A lone methionine sits among the leucines and charged side chains of the site on FAD assembly factor SdhE, the target of this nanobody. All structures and binding outcomes here are predictions, and none has been tested by experiment.

Target sequence: MDRDTRLKRLRFRAWHRGTKEADLLVGGYFDQLAAGWSDAEIDWFETLLEEQDVDIMAWALGSQPVPPQWQGPMMDRLRQLDYIPVEK

Starting nanobody: EVQLVESGGGLVQPGRSLTLSCAASGFSIRFALMGWYRQAPGKQRELVAAIRLDSTYYADSVKGRFTISRDNAKNSIYLQMNSLRPEDTALYYCAKSGGVTGDFGVVGDAAYWGQGTQVTVSS

Numbering is sequential along each chain and follows no antibody scheme. Each mutant is made from, and compared with, the reference: the best design so far, initially the starting nanobody.

## Mutant 1

F31→L replaces a CDR1 phenylalanine that rests against target E21, L25, M57, L61 and I84. With leucine in place, predicted binding falls sharply. No reliable binding geometry emerges, which suggests that hydrophobic character alone cannot stand in for the broad aromatic ring.

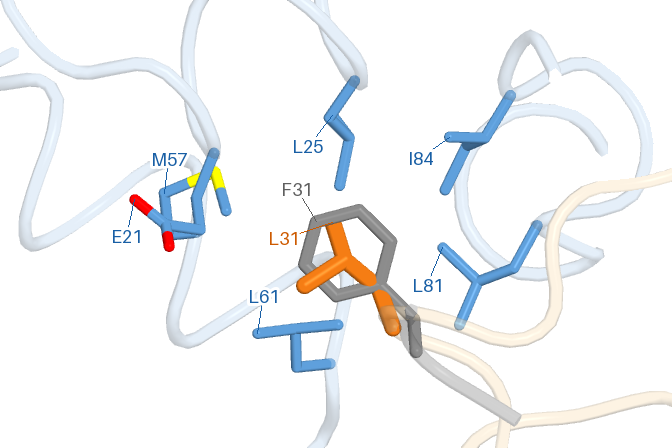
F31→L with target E21, L25, M57, L61 and I84, showing the old side chain in gray, the new in orange and target residues in blue. The close-ups each come from a single predicted structure, whose polar contacts are dashed; the description keeps to bonds found in a majority of the models.

## Mutant 2

R52→Q/S97→A/G98→E/F104→L changes a CDR2 arginine that hydrogen-bonds to the target L61 backbone, plus CDR3 residues with no persistent contact. There is reason to expect weaker binding from this combination. The nanobody's placement becomes uncertain. Losing the arginine's hydrogen bond may contribute, but the mutations cannot be separated.

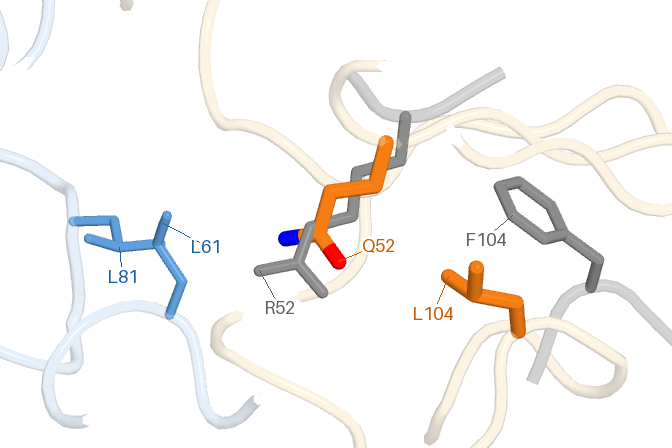
R52→Q/F104→L with target L61 and L81.

## Mutant 3

R30→N/F31→I/R52→D/V100→D spans all three CDRs. Besides F31 and R52, it replaces R30, which lies against target L24 and forms a salt bridge with E87, and V100, which touches target R79. The prediction is a large regression from the reference. No dependable complex results, possibly because packing and charge are disturbed together.

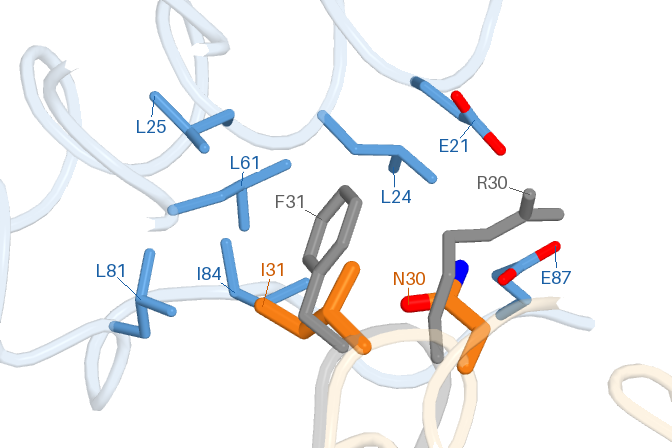
R30→N/F31→I overlaid on the reference pose, with target E21, L24, L25, L61, I84 and E87.

## Mutant 4

R30→Y removes the arginine that contacts target L24 and E87 and sits near the like-charged K20. In comparison to the reference, predicted affinity is essentially unchanged. Tyrosine lies against target E21 and L24 and hydrogen-bonds to E21. These contacts, with relief of the repulsion from K20, may offset the lost salt bridge. The reference keeps arginine.

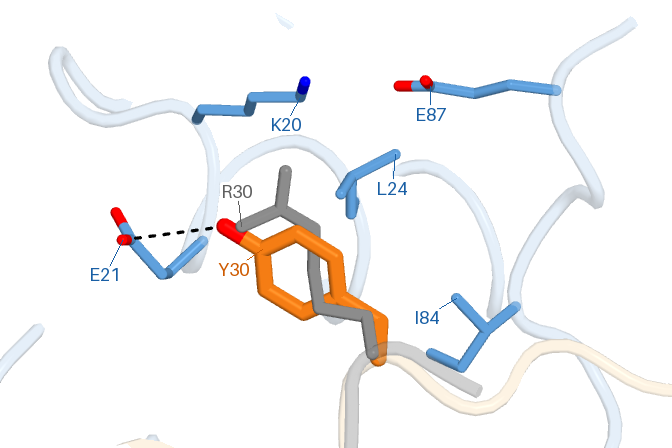
R30→Y with target K20, E21, L24, I84 and E87.

## Mutant 5

F31→I puts a β-branched side chain where the ring meets target L25, M57, L61 and their neighbors. The computed verdict is a severely impaired binder. Its position on the target is unresolved. Like leucine, isoleucine probably lacks the reach and flat face that this surface accommodates.

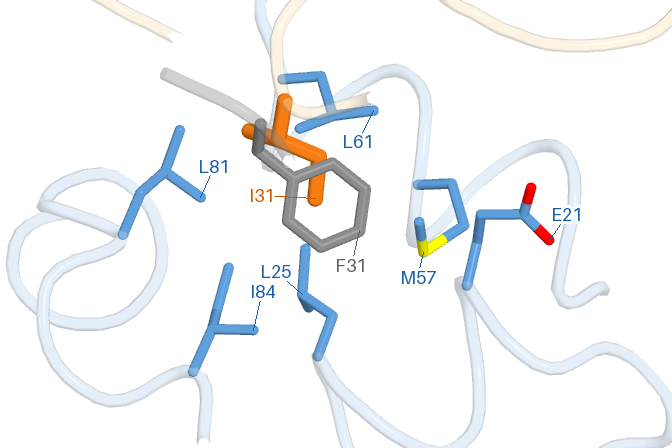
F31→I with target E21, L25, M57, L61 and I84.

## Mutant 6

G99→T/G102→L/G105→S/V106→L alters CDR3 residues that have no lasting contact with the target. With these mutations in place, predicted binding rises, and the mutant becomes the reference. The new residues make no steady contact either, so contacts do not explain the gain. Replacing glycines may restrict the loop's flexibility, although no single mutation can be credited.

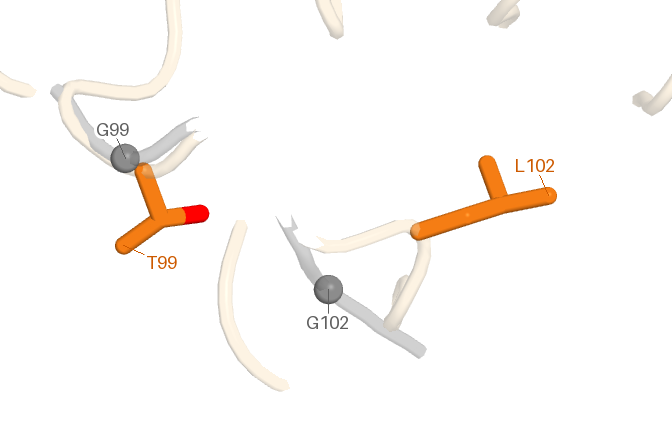
G99→T/G102→L, with the previous binder overlaid on the new pose and no target residue near enough to draw.

## Mutant 7

S28→G removes a CDR1 side chain that rests on target I84 and V86. There is reason to expect stronger binding, and the mutation is carried forward. G28 forms a backbone-to-backbone hydrogen bond with target I84, while binder V100 regains its contact with target R79. Glycine's small size and flexibility probably let the main chains approach each other.

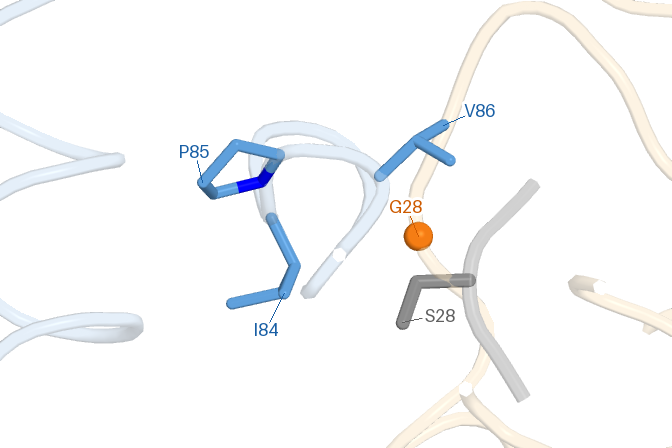
S28→G with target I84, P85 and V86.

## Mutant 8

F27→M replaces a CDR1 ring that only grazes target D82, I84 and V86. The prediction is an improvement on the reference, which now takes on M27. Methionine settles against target D82, perhaps because its flexible chain follows the target loop more closely than a rigid ring can.

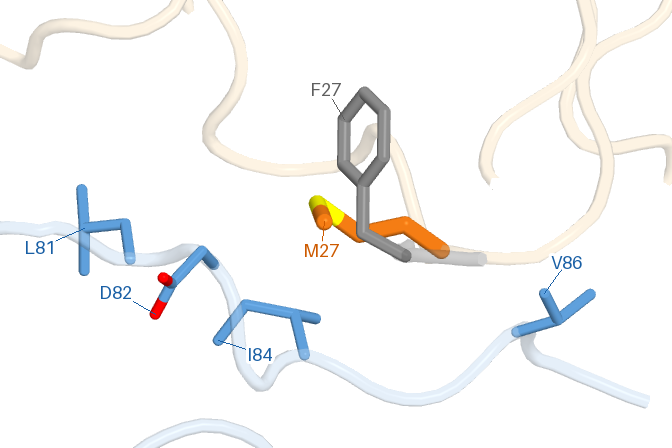
F27→M with target L81, D82, I84 and V86.

## Mutant 9

F31→L recurs in the updated reference, where the ring still contacts target E21, L25, M57, L61 and I84. Compared with that reference, the mutant shows a large loss of predicted affinity. Leucine retains E21, L25 and I84 but loses M57 and L61, and binder R30 now presses against target K20. The shorter side chain appears unable to span the patch.

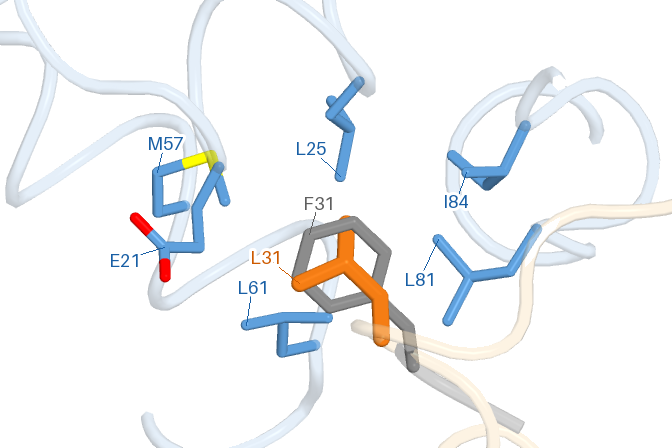
F31→L with target E21, L25, M57, L61 and I84.

## Mutant 10

G28→Q adds a long polar side chain where the binder's backbone hydrogen-bonds to target I84. The modelled verdict is a greatly impaired binder. The complex has no well-defined arrangement, plausibly because glutamine obstructs the close approach of the backbones.

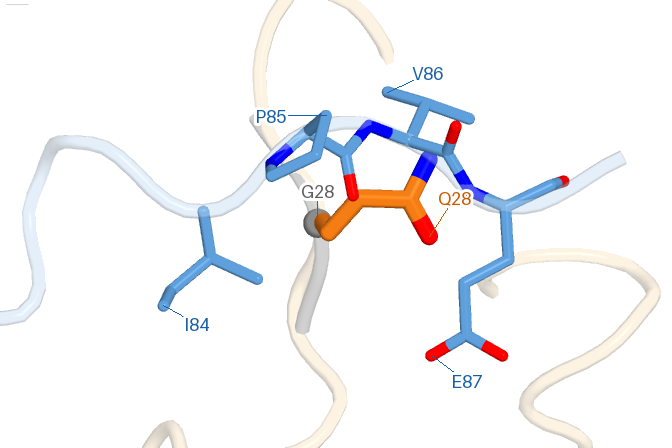
G28→Q overlaid on the reference pose, with target I84, P85, V86 and E87.

## Mutant 11

V100→A shortens a CDR3 side chain that now rests against target R79 and L81. With alanine in place, predicted binding stays about level. A100 only brushes target R79 and Q80, so the valine's packing seems to contribute little. The reference retains valine.

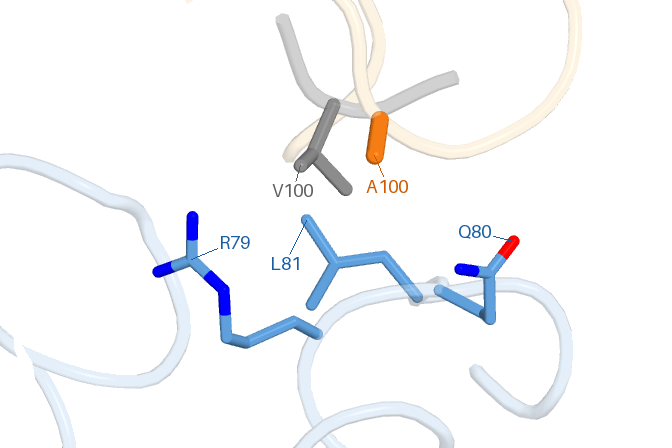
V100→A with target R79, Q80 and L81.

## Mutant 12

F31→D substitutes a short acid for the ring lying against target E21 and the neighboring hydrophobic residues. There is reason to expect much weaker binding. The nanobody cannot be placed reliably. Burying a carboxylate among nonpolar side chains is likely to be costly, especially beside the negative E21.

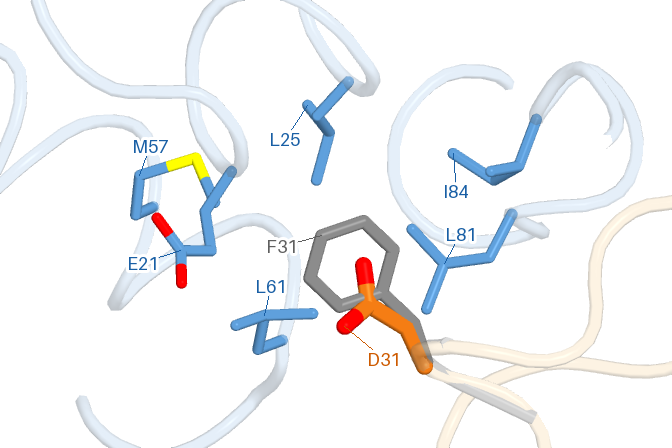
F31→D overlaid on the reference pose, with target E21, L25, M57, L61 and I84.

## Mutant 13

G26→V changes a CDR1 glycine that makes only glancing contact with target V86. The prediction is a marked regression from the reference. No clear binding mode remains, and so faint a contact does not explain the loss. Glycine may permit a backbone conformation that valine disfavors, thereby positioning the rest of CDR1.

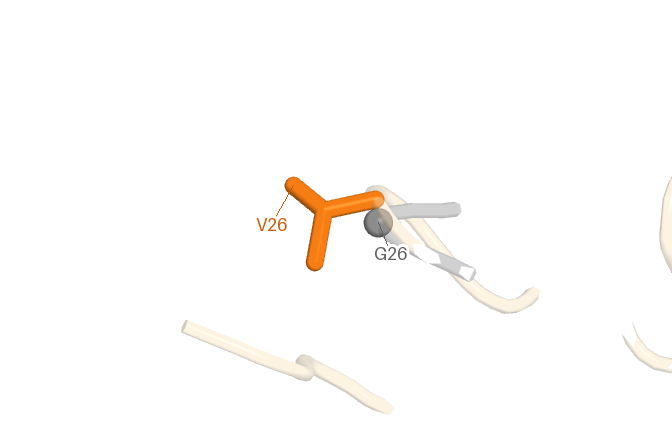
G26→V, with no target residue near enough to draw.

## Mutant 14

F31→G deletes the side chain that spans target E21, L25, M57, L61 and I84. Relative to the reference, the mutant shows a steep loss of computed affinity. Its orientation is undetermined. Glycine presumably leaves the hydrophobic patch uncovered and may also loosen the loop.

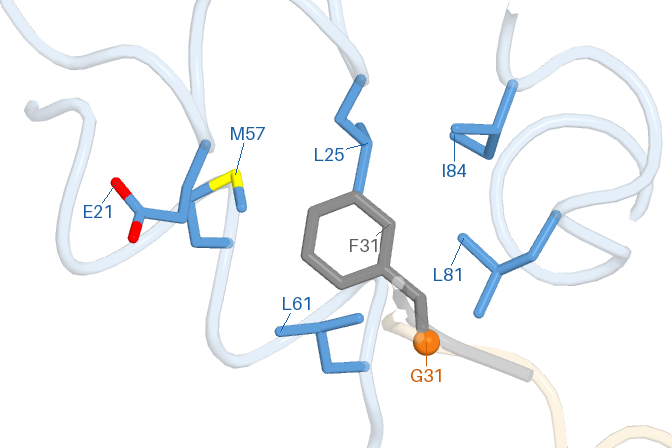
F31→G overlaid on the reference pose, with target E21, L25, M57, L61 and I84.

## Mutant 15

F31→H exchanges the phenyl ring on the same target patch for an imidazole. The predicted verdict is a heavily impaired binder. No trustworthy geometry is obtained. Histidine is smaller and more polar than phenylalanine, so aromaticity alone appears insufficient.

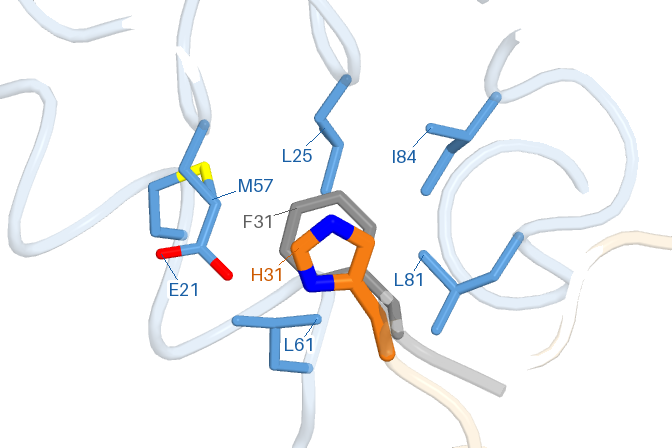
F31→H with target E21, L25, M57, L61 and I84.

## Mutant 16

M27→F/G28→S/D54→S/G98→L restores the starting CDR1 and alters CDR2 and CDR3. In the reference, M27 touches target D82, G28 hydrogen-bonds to target I84, D54 has no steady contact and G98 skims target Q80. With these mutations in place, predicted binding falls steeply. F27 merely grazes target V86, S28 rests on I84 and V86 without the backbone bond, and S54 and L98 make no lasting contact. The CDR1 reversions probably contribute, given mutants 7 and 8, but the other mutations may too.

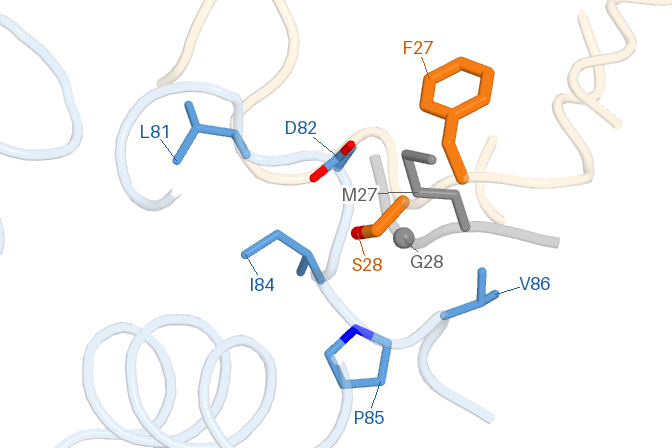
M27→F/G28→S with target L81, D82, I84, P85 and V86.

## Mutant 17

G28→K/R30→K/F31→T/V100→L replaces the glycine bonded to target I84, the arginine now salt-bridged to target E21 and E87, the ring on the hydrophobic patch and the valine against target R79 and L81. There is reason to expect far weaker binding. The interface is undefined. Earlier single mutants point to positions 28 and 31, although none of these mutations is tested alone.

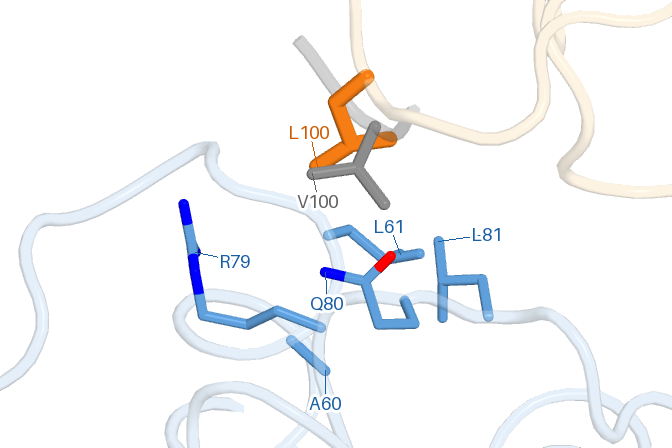
V100→L overlaid on the reference pose, with target A60, L61, R79, Q80 and L81.

## Mutant 18

M27→F/G28→S/F31→L/R52→Q changes residues that engage, respectively, target D82, the I84 backbone, the hydrophobic patch and the L61 backbone. The computed result is a large regression from the reference. No convincing complex emerges. Each of these CDR1 residues is disfavored in an earlier single comparison, so the loss says little about R52→Q itself.

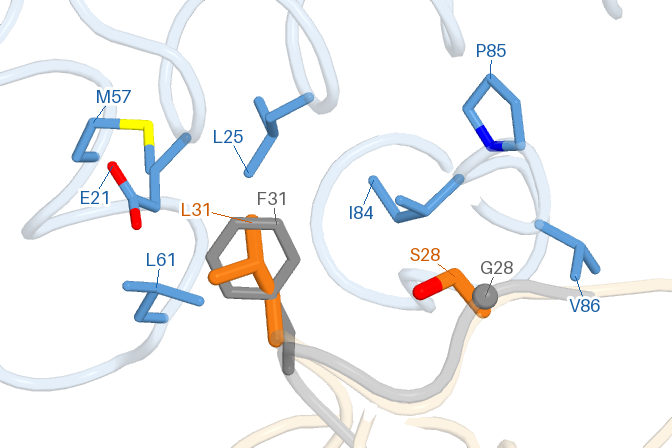
G28→S/F31→L with target E21, L25, M57, L61, I84 and V86.

## Mutant 19

R52→F puts an aromatic ring in place of the arginine that hydrogen-bonds to the target L61 backbone. In comparison to the reference, the mutant shows a large loss of predicted affinity. F52 scarcely reaches L61, and the nanobody shifts on the target. The phenyl ring cannot donate that hydrogen bond, which probably helps to fix the binder's orientation.

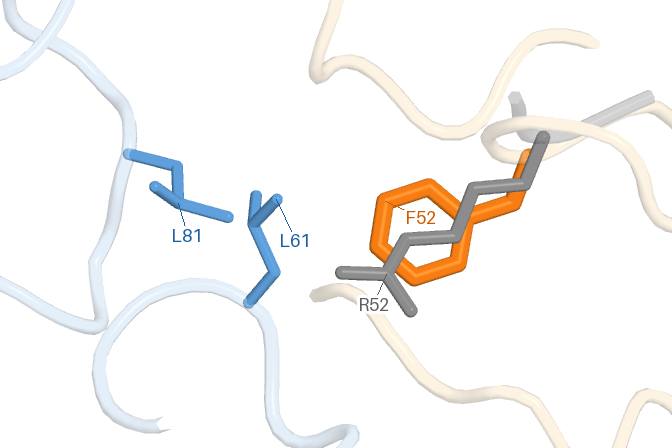
R52→F with target L61 and L81.

## Final design

The best design is mutant 8, which carries F27→M/S28→G/G99→T/G102→L/G105→S/V106→L. It is predicted to bind far better than the starting nanobody, and its interface is modelled with confidence.

Final sequence: EVQLVESGGGLVQPGRSLTLSCAASGMGIRFALMGWYRQAPGKQRELVAAIRLDSTYYADSVKGRFTISRDNAKNSIYLQMNSLRPEDTALYYCAKSGTVTLDFSLVGDAAYWGQGTQVTVSS

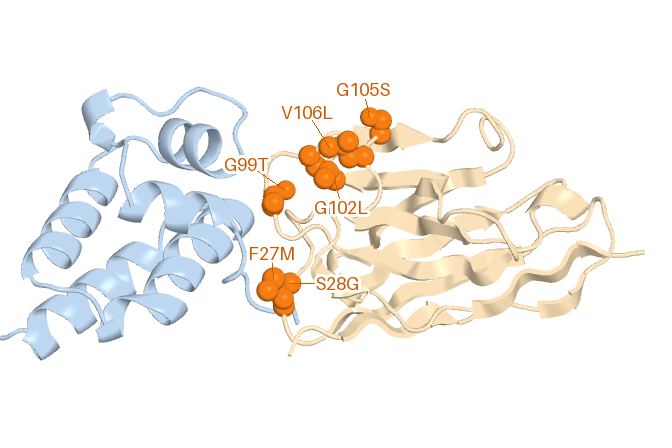
The final complex, with the target in pale blue, the binder in pale orange and side chains that differ from the start as orange spheres.

## What the predictions favor

The predictions favor an interface built around CDR1. Binder position 31 calls for a large, flat, nonpolar side chain that reaches across target E21, L25, M57, L61 and I84. Phenylalanine serves, whereas leucine, isoleucine, histidine, aspartate and glycine each greatly reduce predicted binding. Glycine is preferred at position 28, where the backbone pairs with target I84, and methionine is preferred to phenylalanine at 27, against target D82. In CDR2, arginine is favored at 52, apparently for its hydrogen bond to the target L61 backbone.

Other contacts look more tolerant. Binder position 30 accepts arginine or tyrosine, both able to combine packing with polar interactions, and position 100 accepts valine or alanine. Framework N75 touches target V86 but is untested. The CDR3 set T99, L102, S105 and L106 is favored as a group despite lacking steady target contact.

The changes to avoid, on these predictions, are a smaller or more polar residue at 31, a side chain at 28 (especially a long one), valine in place of G26, and a nonpolar ring in place of R52.